Minibinder variants against a ribosomal L18e/L15P domain protein

The target is a ribosomal protein L18e/L15P domain-containing protein from Mesangiospermae: MSRCSDGDSKLNLEMVIPPPVRPPKLSNFLKPYVLRMHFTNKYVSAQVIHSPTATVASSATSQEKALRSSIGCTRDVAAASKIGKILGERLLLKDIPAVTVFLKREQRYHGKVKAVIDSLRESGVKLL

The starting design is a helical minibinder of 64 residues: PHMPPEAIMAIILNRIFELPDEDQEDAWDYMADFRDEAERMSEAEARAFYARRIEEFRRERRNS

Here is the predicted structure of the unmutated complex.
Amino acid sequence: MSRCSDGDSKLNLEMVIPPPVRPPKLSNFLKPYVLRMHFTNKYVSAQVIHSPTATVASSATSQEKALRSSIGCTRDVAAASKIGKILGERLLLKDIPAVTVFLKREQRYHGKVKAVIDSLRESGVKLL
Amino acid sequence: PHMPPEAIMAIILNRIFELPDEDQEDAWDYMADFRDEAERMSEAEARAFYARRIEEFRRERRNS
């Protein structure tokens, strides 16, 4: 089959693309909180999104002013561990005791990703 | 029926958490390779599939 290459067929056709918010699957209502993580050359960021409303329920980043004095490097594994712990504490304060983990294709359960996840679990947040 | 990616992640991670910490990263590498296959399975099939994969991983560790 020829490739439709470069994904342009959707954009170049008279196809109406639905809004980005779609009715969630039933699983989204049963497990609505999803952890997502972002790692750059400069920082570690983790956020928990309430999937049915597409809103951020809680987040933590190593660039927060309140955390910069307690985090020596803002992008390493130690920073990731602290971010996971802080996010876990914030989630529990909001009565969110469990989250589902979403990993991007390039993210492996290694290093910084593992550090965030493990620290979150140690804080008492369950992974579904 | 298709398994959503986050449900597959949960199955993999919960199996990996059964292992000693020093094996968990290698186990992820082994088990994550099958995610595309698992997306085409039912939940019961995926759970059985990953139960077999973790046991294969344990056997390879004993035999190494």

The site centres on a target loop running from Thr100 to His110, with Lys114 and Arg121 on the adjoining helix and Leu127 near the chain end. Binder helix 1 lies against the mostly hydrophobic part, including target Val101, Leu103 and Tyr109. Helix 2 adds its Trp28 to this packing and turns acidic side chains toward target Arg108, His110 and Lys114.

All structures here are computed, and every binding verdict is a prediction from a modelled interface, not a measurement. Each round is built on the current lead, initially the starting design, and compared with it.

Round 1 makes p.Glu25Met and p.Asp29Phe in helix 2. Binder Glu25 hydrogen-bonds to target His110 and rests against it and Lys114, while Asp29 forms a salt bridge with target Arg108 and a hydrogen bond to His110. The predicted verdict is strongly destabilizing for binding. The variant cannot be placed reliably on the target. Hydrophobic side chains probably cannot replace these polar interactions, though the two effects are not separated.

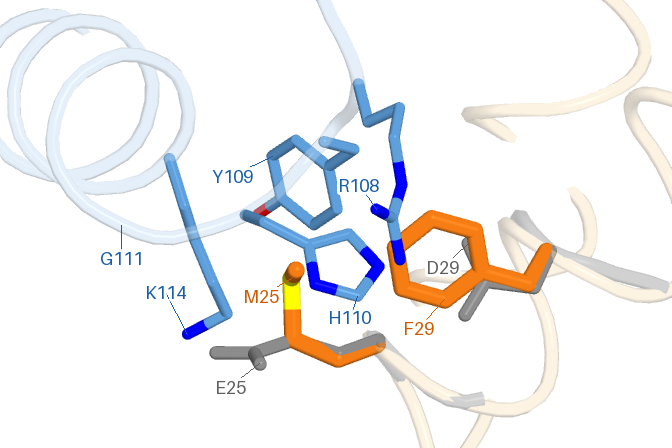
Binder p.Glu25Met and p.Asp29Phe on the earlier design's pose, with old side chains gray, new ones orange, and target residues including Arg108, His110 and Lys114 blue. Dashes in these pictures mark polar contacts in a single prediction; the text goes by what most predictions agree on, which may be fewer bonds.

Round 2 combines p.Phe17Glu in helix 1 with p.Gln24Glu in helix 2. Binder Phe17 sits against target Tyr109, Arg121 and Leu127, whereas Gln24 only grazes target Tyr109 and Lys114. Following these substitutions, the binder is predicted to bind more weakly. No dependable pose emerges. Replacing an aromatic ring with a charge on a largely hydrophobic patch is a plausible cause, but position 24 may contribute.

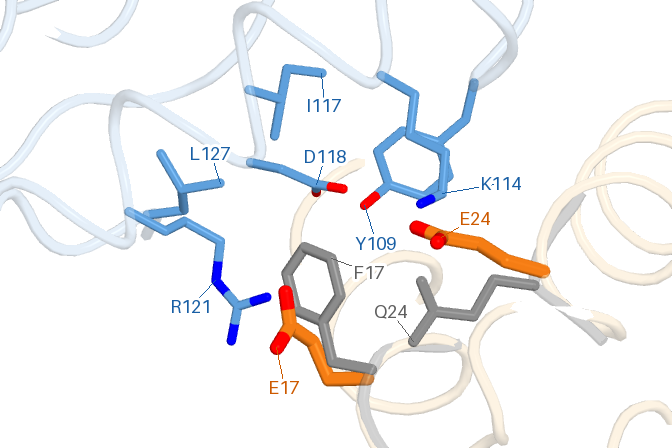
Binder p.Phe17Glu and p.Gln24Glu on the earlier pose, near target Tyr109, Lys114, Arg121 and Leu127.

Round 3 concerns p.Leu13Met and p.Asp29Ser. Binder Leu13, in helix 1, contacts target Val101 and Tyr109, and Asp29 pairs with target Arg108 and His110. The combination hurts predicted binding, and the new contacts are uncertain. Serine cannot keep the salt bridge, and flexible methionine may fit less snugly than leucine, so either could be responsible.

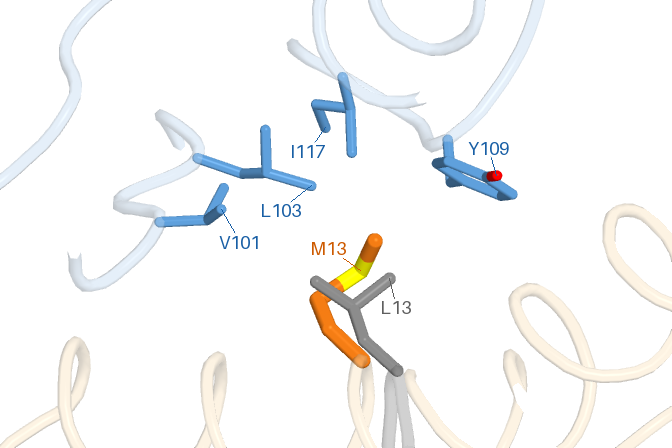
Binder p.Leu13Met with target Val101, Leu103, Tyr109 and Ile117.

Round 4 makes p.Glu25Asp alone, shortening the binder side chain that meets target His110 and Lys114. The computed verdict is strongly destabilizing for binding, and the model settles on no clear pose. Aspartate keeps the negative charge but is one methylene shorter, which suggests that this position needs the reach and geometry of glutamate.

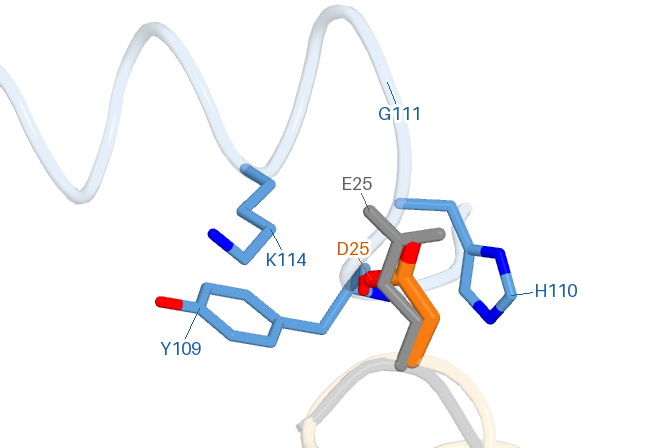
Binder p.Glu25Asp on the earlier pose, beside target Tyr109, His110 and Lys114.

Round 5 makes p.Met9Gln in helix 1, where the methionine lies against target Leu103. Following this substitution, the binder is predicted to bind more strongly, and it becomes the current lead. Gln9 keeps the packing and adds a hydrogen bond to the Leu103 backbone. Glutamine is similar in length to methionine, and its amide probably helps by satisfying an exposed backbone group in the target loop.

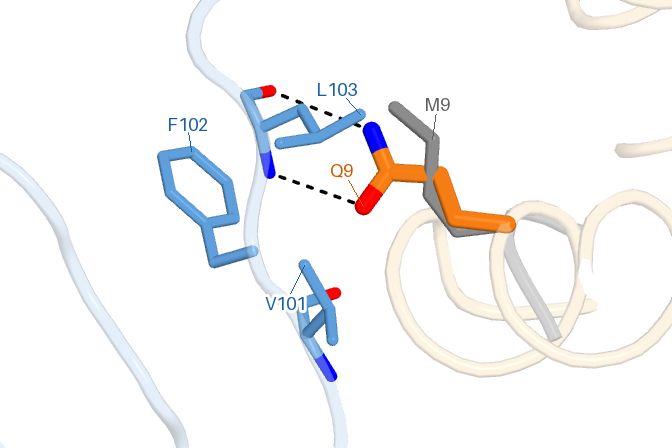
Binder p.Met9Gln with target Val101, Phe102 and Leu103.

Round 6 takes up p.Phe17Glu and p.Glu25Leu. In the current lead, Phe17 contacts target Tyr109, Arg121 and Leu127, while Glu25 touches target His110 and Lys114 and has a backbone hydrogen bond with His110. The pair badly hurts modelled binding and leaves no trustworthy pose. The likely problem is a double mismatch, with a charge facing the hydrophobic patch and a hydrocarbon facing the polar one.

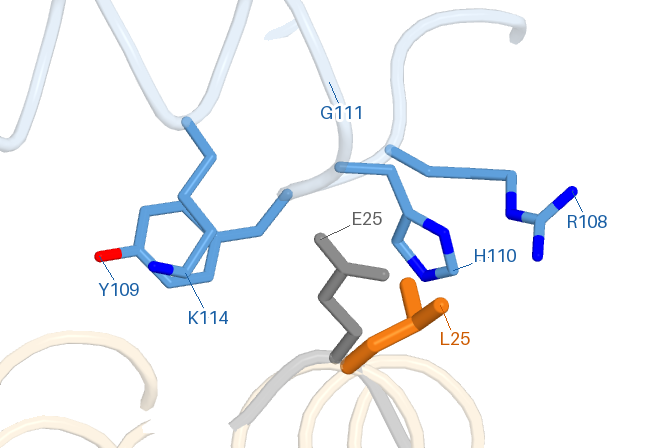
Binder p.Glu25Leu on the earlier pose, near target Arg108, His110 and Lys114.

Round 7 pairs p.Gln24Met with p.Glu25Asp. Binder Gln24 brushes target Tyr109 and Lys114, and Glu25 engages target His110 and Lys114. The prediction is strongly destabilizing for binding, with the binder's placement unresolved. The aspartate did similar damage alone in round 4, so it could explain this result, and methionine at position 24 does not rescue it.

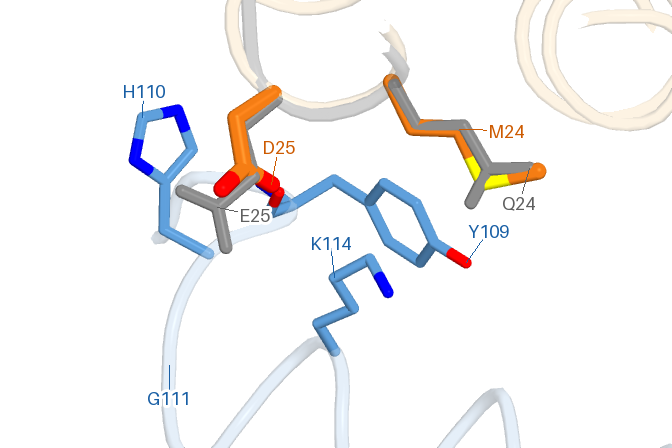
Binder p.Gln24Met and p.Glu25Asp on the earlier pose, with target Tyr109, His110 and Lys114.

Round 8 makes p.Ile8Val in helix 1 and p.Ser64Gln at the binder's C terminus. Neither original residue keeps steady contact with the target. With these substitutions, the binder is expected to bind more strongly, and both join Gln9 in the current lead. The new residues make no steady contact either, but elsewhere binder Glu6 regains packing against target Thr100 and binder Arg35 now rests against target Arg105. A small shift in seating may be responsible, and neither substitution can be credited alone.

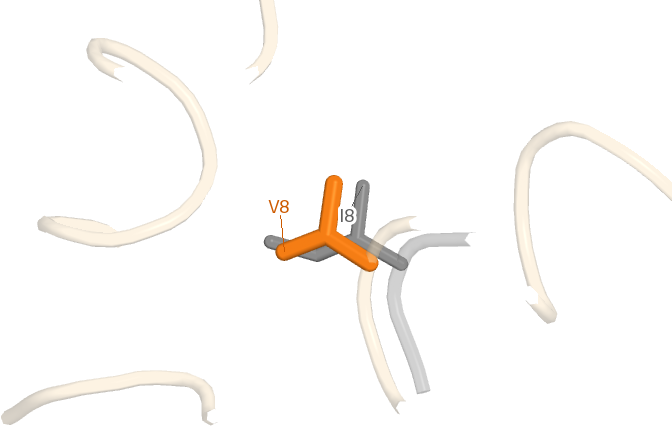
Binder p.Ile8Val, with no target residue close enough to draw.

Round 9 turns to p.Gln9Phe and p.Arg35Tyr. Binder Gln9 touches target Leu103 and bonds to its backbone, while Arg35, in helix 2, lies against target Arg105 despite their shared positive charge. The pair greatly hurts predicted binding, and no reliable complex is obtained. Phenylalanine is bulkier and lacks the hydrogen-bonding amide, which may outweigh any relief of charge repulsion, although the tyrosine could also be harmful.

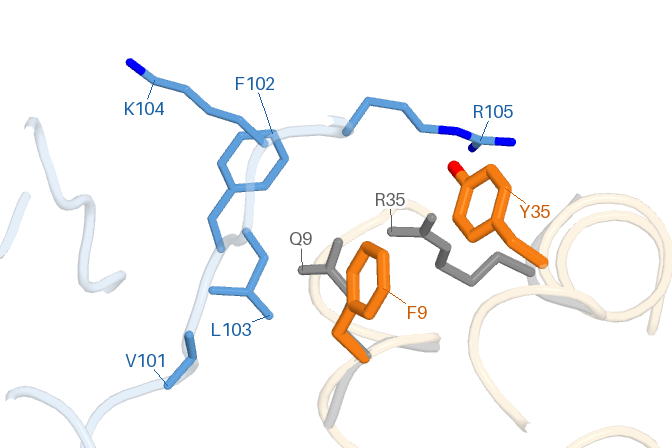
Binder p.Gln9Phe and p.Arg35Tyr on the earlier pose, along target Val101 to Arg105.

Round 10 makes p.Glu60Leu in helix 3, where the glutamate has no lasting target contact. The predicted verdict is roughly neutral for binding, and the substitution is not kept. Leucine makes no lasting contact either. The packing of binder Arg35 against target Arg105 disappears, suggesting that it contributes little.

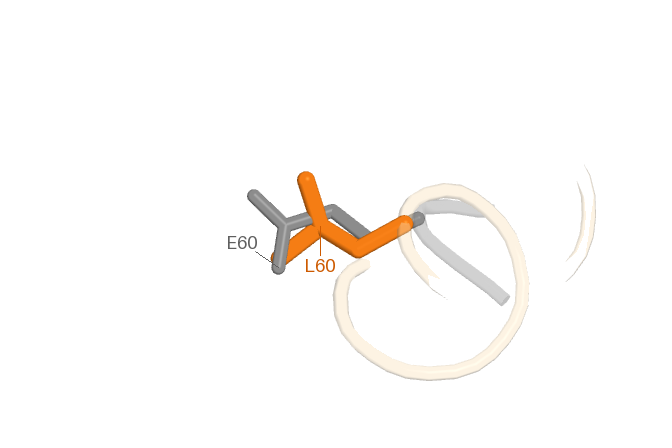
Binder p.Glu60Leu, with no target residue near enough to show.

Round 11 combines p.Asp29Asn and p.Arg35Trp. Binder Asp29 has its salt bridge to target Arg108 and hydrogen bond to His110, and binder Arg35 leans on target Arg105. Following these substitutions, the binder is predicted to bind far more weakly. Its new contacts cannot be assigned. Asparagine preserves the size of aspartate but not its charge, so the lost salt bridge is one possible cause and the bulk of tryptophan another.

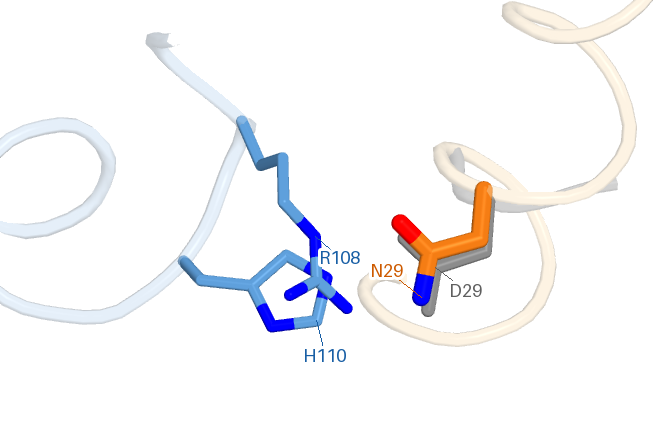
Binder p.Asp29Asn on the earlier pose, beside target Arg108 and His110.

Round 12 concerns p.Glu6Thr, early in helix 1, where the glutamate rests against target Thr100. It severely hurts computed binding and gives no convincing pose. Short, beta-branched threonine may fail to reach the target or may unsettle the start of the helix, but the modest original contact does not explain so large a loss.

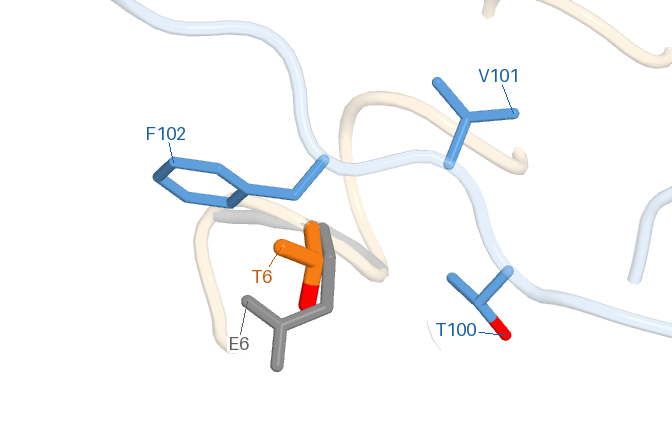
Binder p.Glu6Thr on the earlier pose, with target Thr100, Val101 and Phe102.

Round 13 makes p.Ala7Asp in helix 1 and p.Phe49Leu in helix 3, replacing residues without steady target contacts. The modelled verdict is about neutral for binding, so the current lead stands. Binder Asp7 gains a salt bridge to target Lys31, binder Arg47 is no longer close to that like charge, and Leu49 stays off the interface. An exposed salt bridge may be worth little in water, or the loss of Phe49 may offset it.

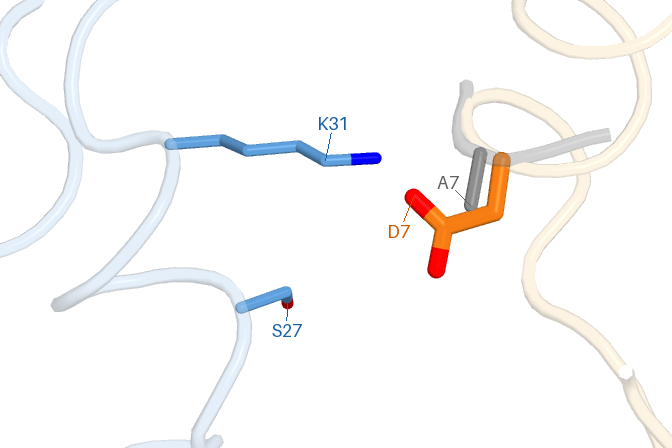
Binder p.Ala7Asp with target Ser27 and Lys31.

Round 14 makes p.Asp33Gln and p.Phe34Tyr in helix 2, where neither original residue consistently touches the target. After these substitutions, predicted binding is stronger, and both enter the current lead. The new side chains also lack steady target contacts. Binder Glu25 exchanges its backbone hydrogen bond with target His110 for a side-chain one, binder Asp29 loses its bond to His110, and binder Arg35 stops packing against target Arg105. Helix 2 may sit a little differently, but these contacts do not clearly explain the gain.

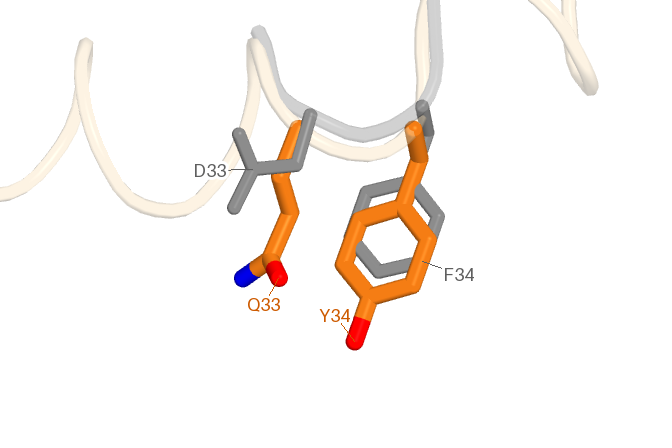
Binder p.Asp33Gln and p.Phe34Tyr, with no target residue within drawing range.

Round 15 takes up p.Gln9Trp and p.Asp36Trp. Binder Gln9 bonds to the backbone of target Leu103, and Asp36, in helix 2, forms a salt bridge with target Arg105 in the current lead. The pair sharply hurts predicted binding, and the pose is uncertain. The large rings probably disrupt both polar interactions and may crowd the loop, though their individual shares are unknown.

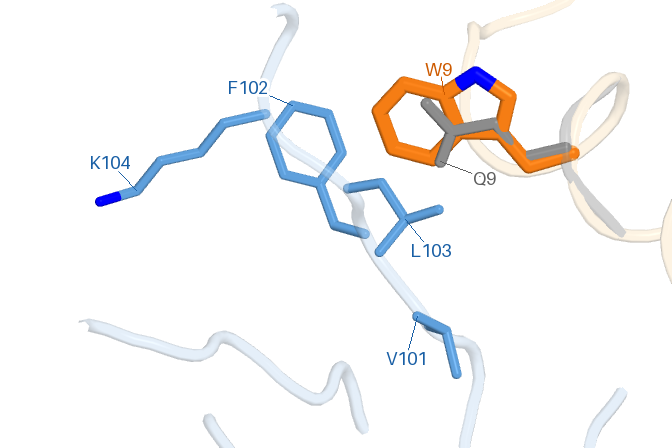
Binder p.Gln9Trp on the earlier pose, along target Val101 to Lys104.

Round 16 makes p.Glu25Ile, replacing the glutamate that hydrogen-bonds to target His110 and lies against it and Lys114. The computed verdict is strongly destabilizing for binding. No reliable placement is found. Isoleucine has neither the reach nor the carboxylate of glutamate, and the result fits the idea that this spot needs both.

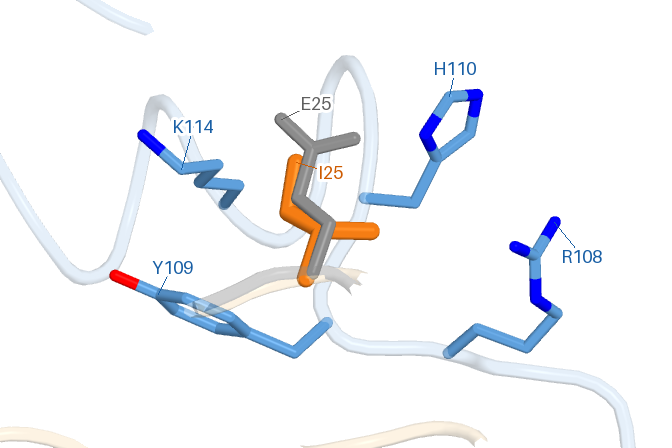
Binder p.Glu25Ile on the earlier pose, near target Arg108, His110 and Lys114.

Round 17 makes p.Asp36Met alone, at the binder's salt bridge to target Arg105. Following this substitution, the binder is expected to bind far more weakly. Its contacts cannot be modelled with confidence, but uncharged methionine cannot form an ion pair. The acid therefore appears important, and its loss could also account for round 15.

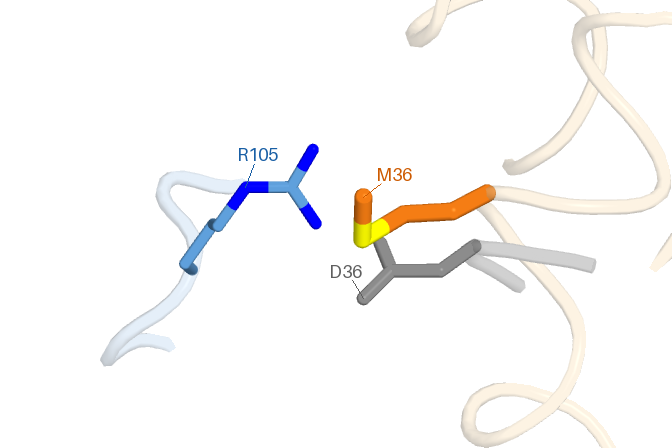
Binder p.Asp36Met with target Arg105.

Round 18 turns to p.Ala10Glu and p.Glu25Ile. Binder Ala10, in helix 1, only skims target Leu128, while Glu25 meets target His110 and Lys114. The pair badly hurts predicted binding and yields no dependable pose. Isoleucine alone caused a large loss in round 16, so little can be inferred about position 10.

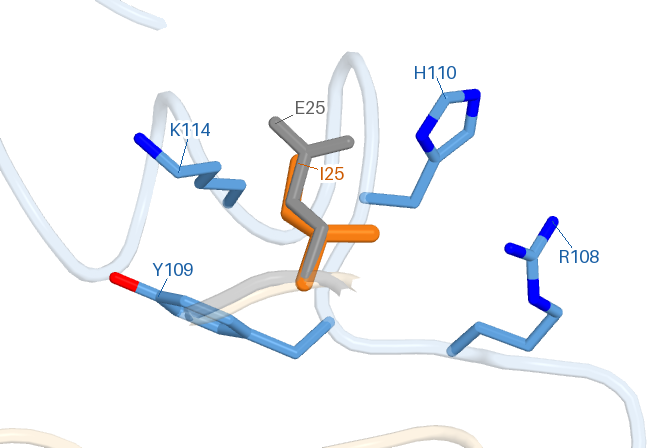
Binder p.Glu25Ile on the earlier pose, with target Arg108, Tyr109, His110 and Lys114.

The best design overall comes from round 14 and carries p.Ile8Val, p.Met9Gln, p.Asp33Gln, p.Phe34Tyr and p.Ser64Gln. It is predicted to bind far better than the starting design, and its interface is modelled with confidence.

Its sequence is: PHMPPEAVQAIILNRIFELPDEDQEDAWDYMAQYRDEAERMSEAEARAFYARRIEEFRRERRNQ

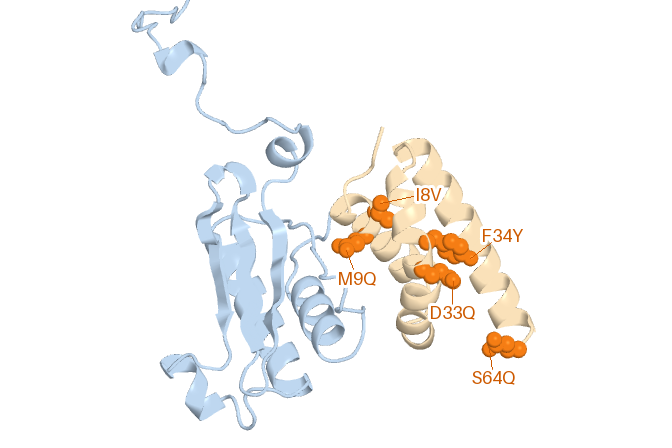
The whole final complex, with the target pale blue, the binder pale orange and the side chains that differ from the start as orange spheres.

Against this target, the predictions favor a hydrophobic centre bordered by well-placed polar groups. Binder Leu13, Ile16, Phe17 and Trp28, joined by Gln24, gather around target Tyr109, and the group extends to target Val101, Leu103 and Leu127. Aliphatic and aromatic side chains appear to suit this centre, although none of these positions is varied alone. At binder position 9, the predictions favor glutamine, which both packs against target Leu103 and bonds to its backbone. At position 6, facing target Thr100, they favor glutamate over threonine.

Along helix 2, they favor acids: Glu25 at target His110 and Lys114, Asp29 at target Arg108, and Asp36 at target Arg105. Single substitutions support Glu25 and Asp36, while the case for Asp29 rests on paired ones. The predictions argue against shortening Glu25 or making it hydrophobic, and against neutralizing the other two acids. Less directly, they argue against aromatic rings at position 9 and a negative charge at position 17. Away from the interface, they favor Val8 with Gln64 and Gln33 with Tyr34, each supported only as a pair and probably acting indirectly.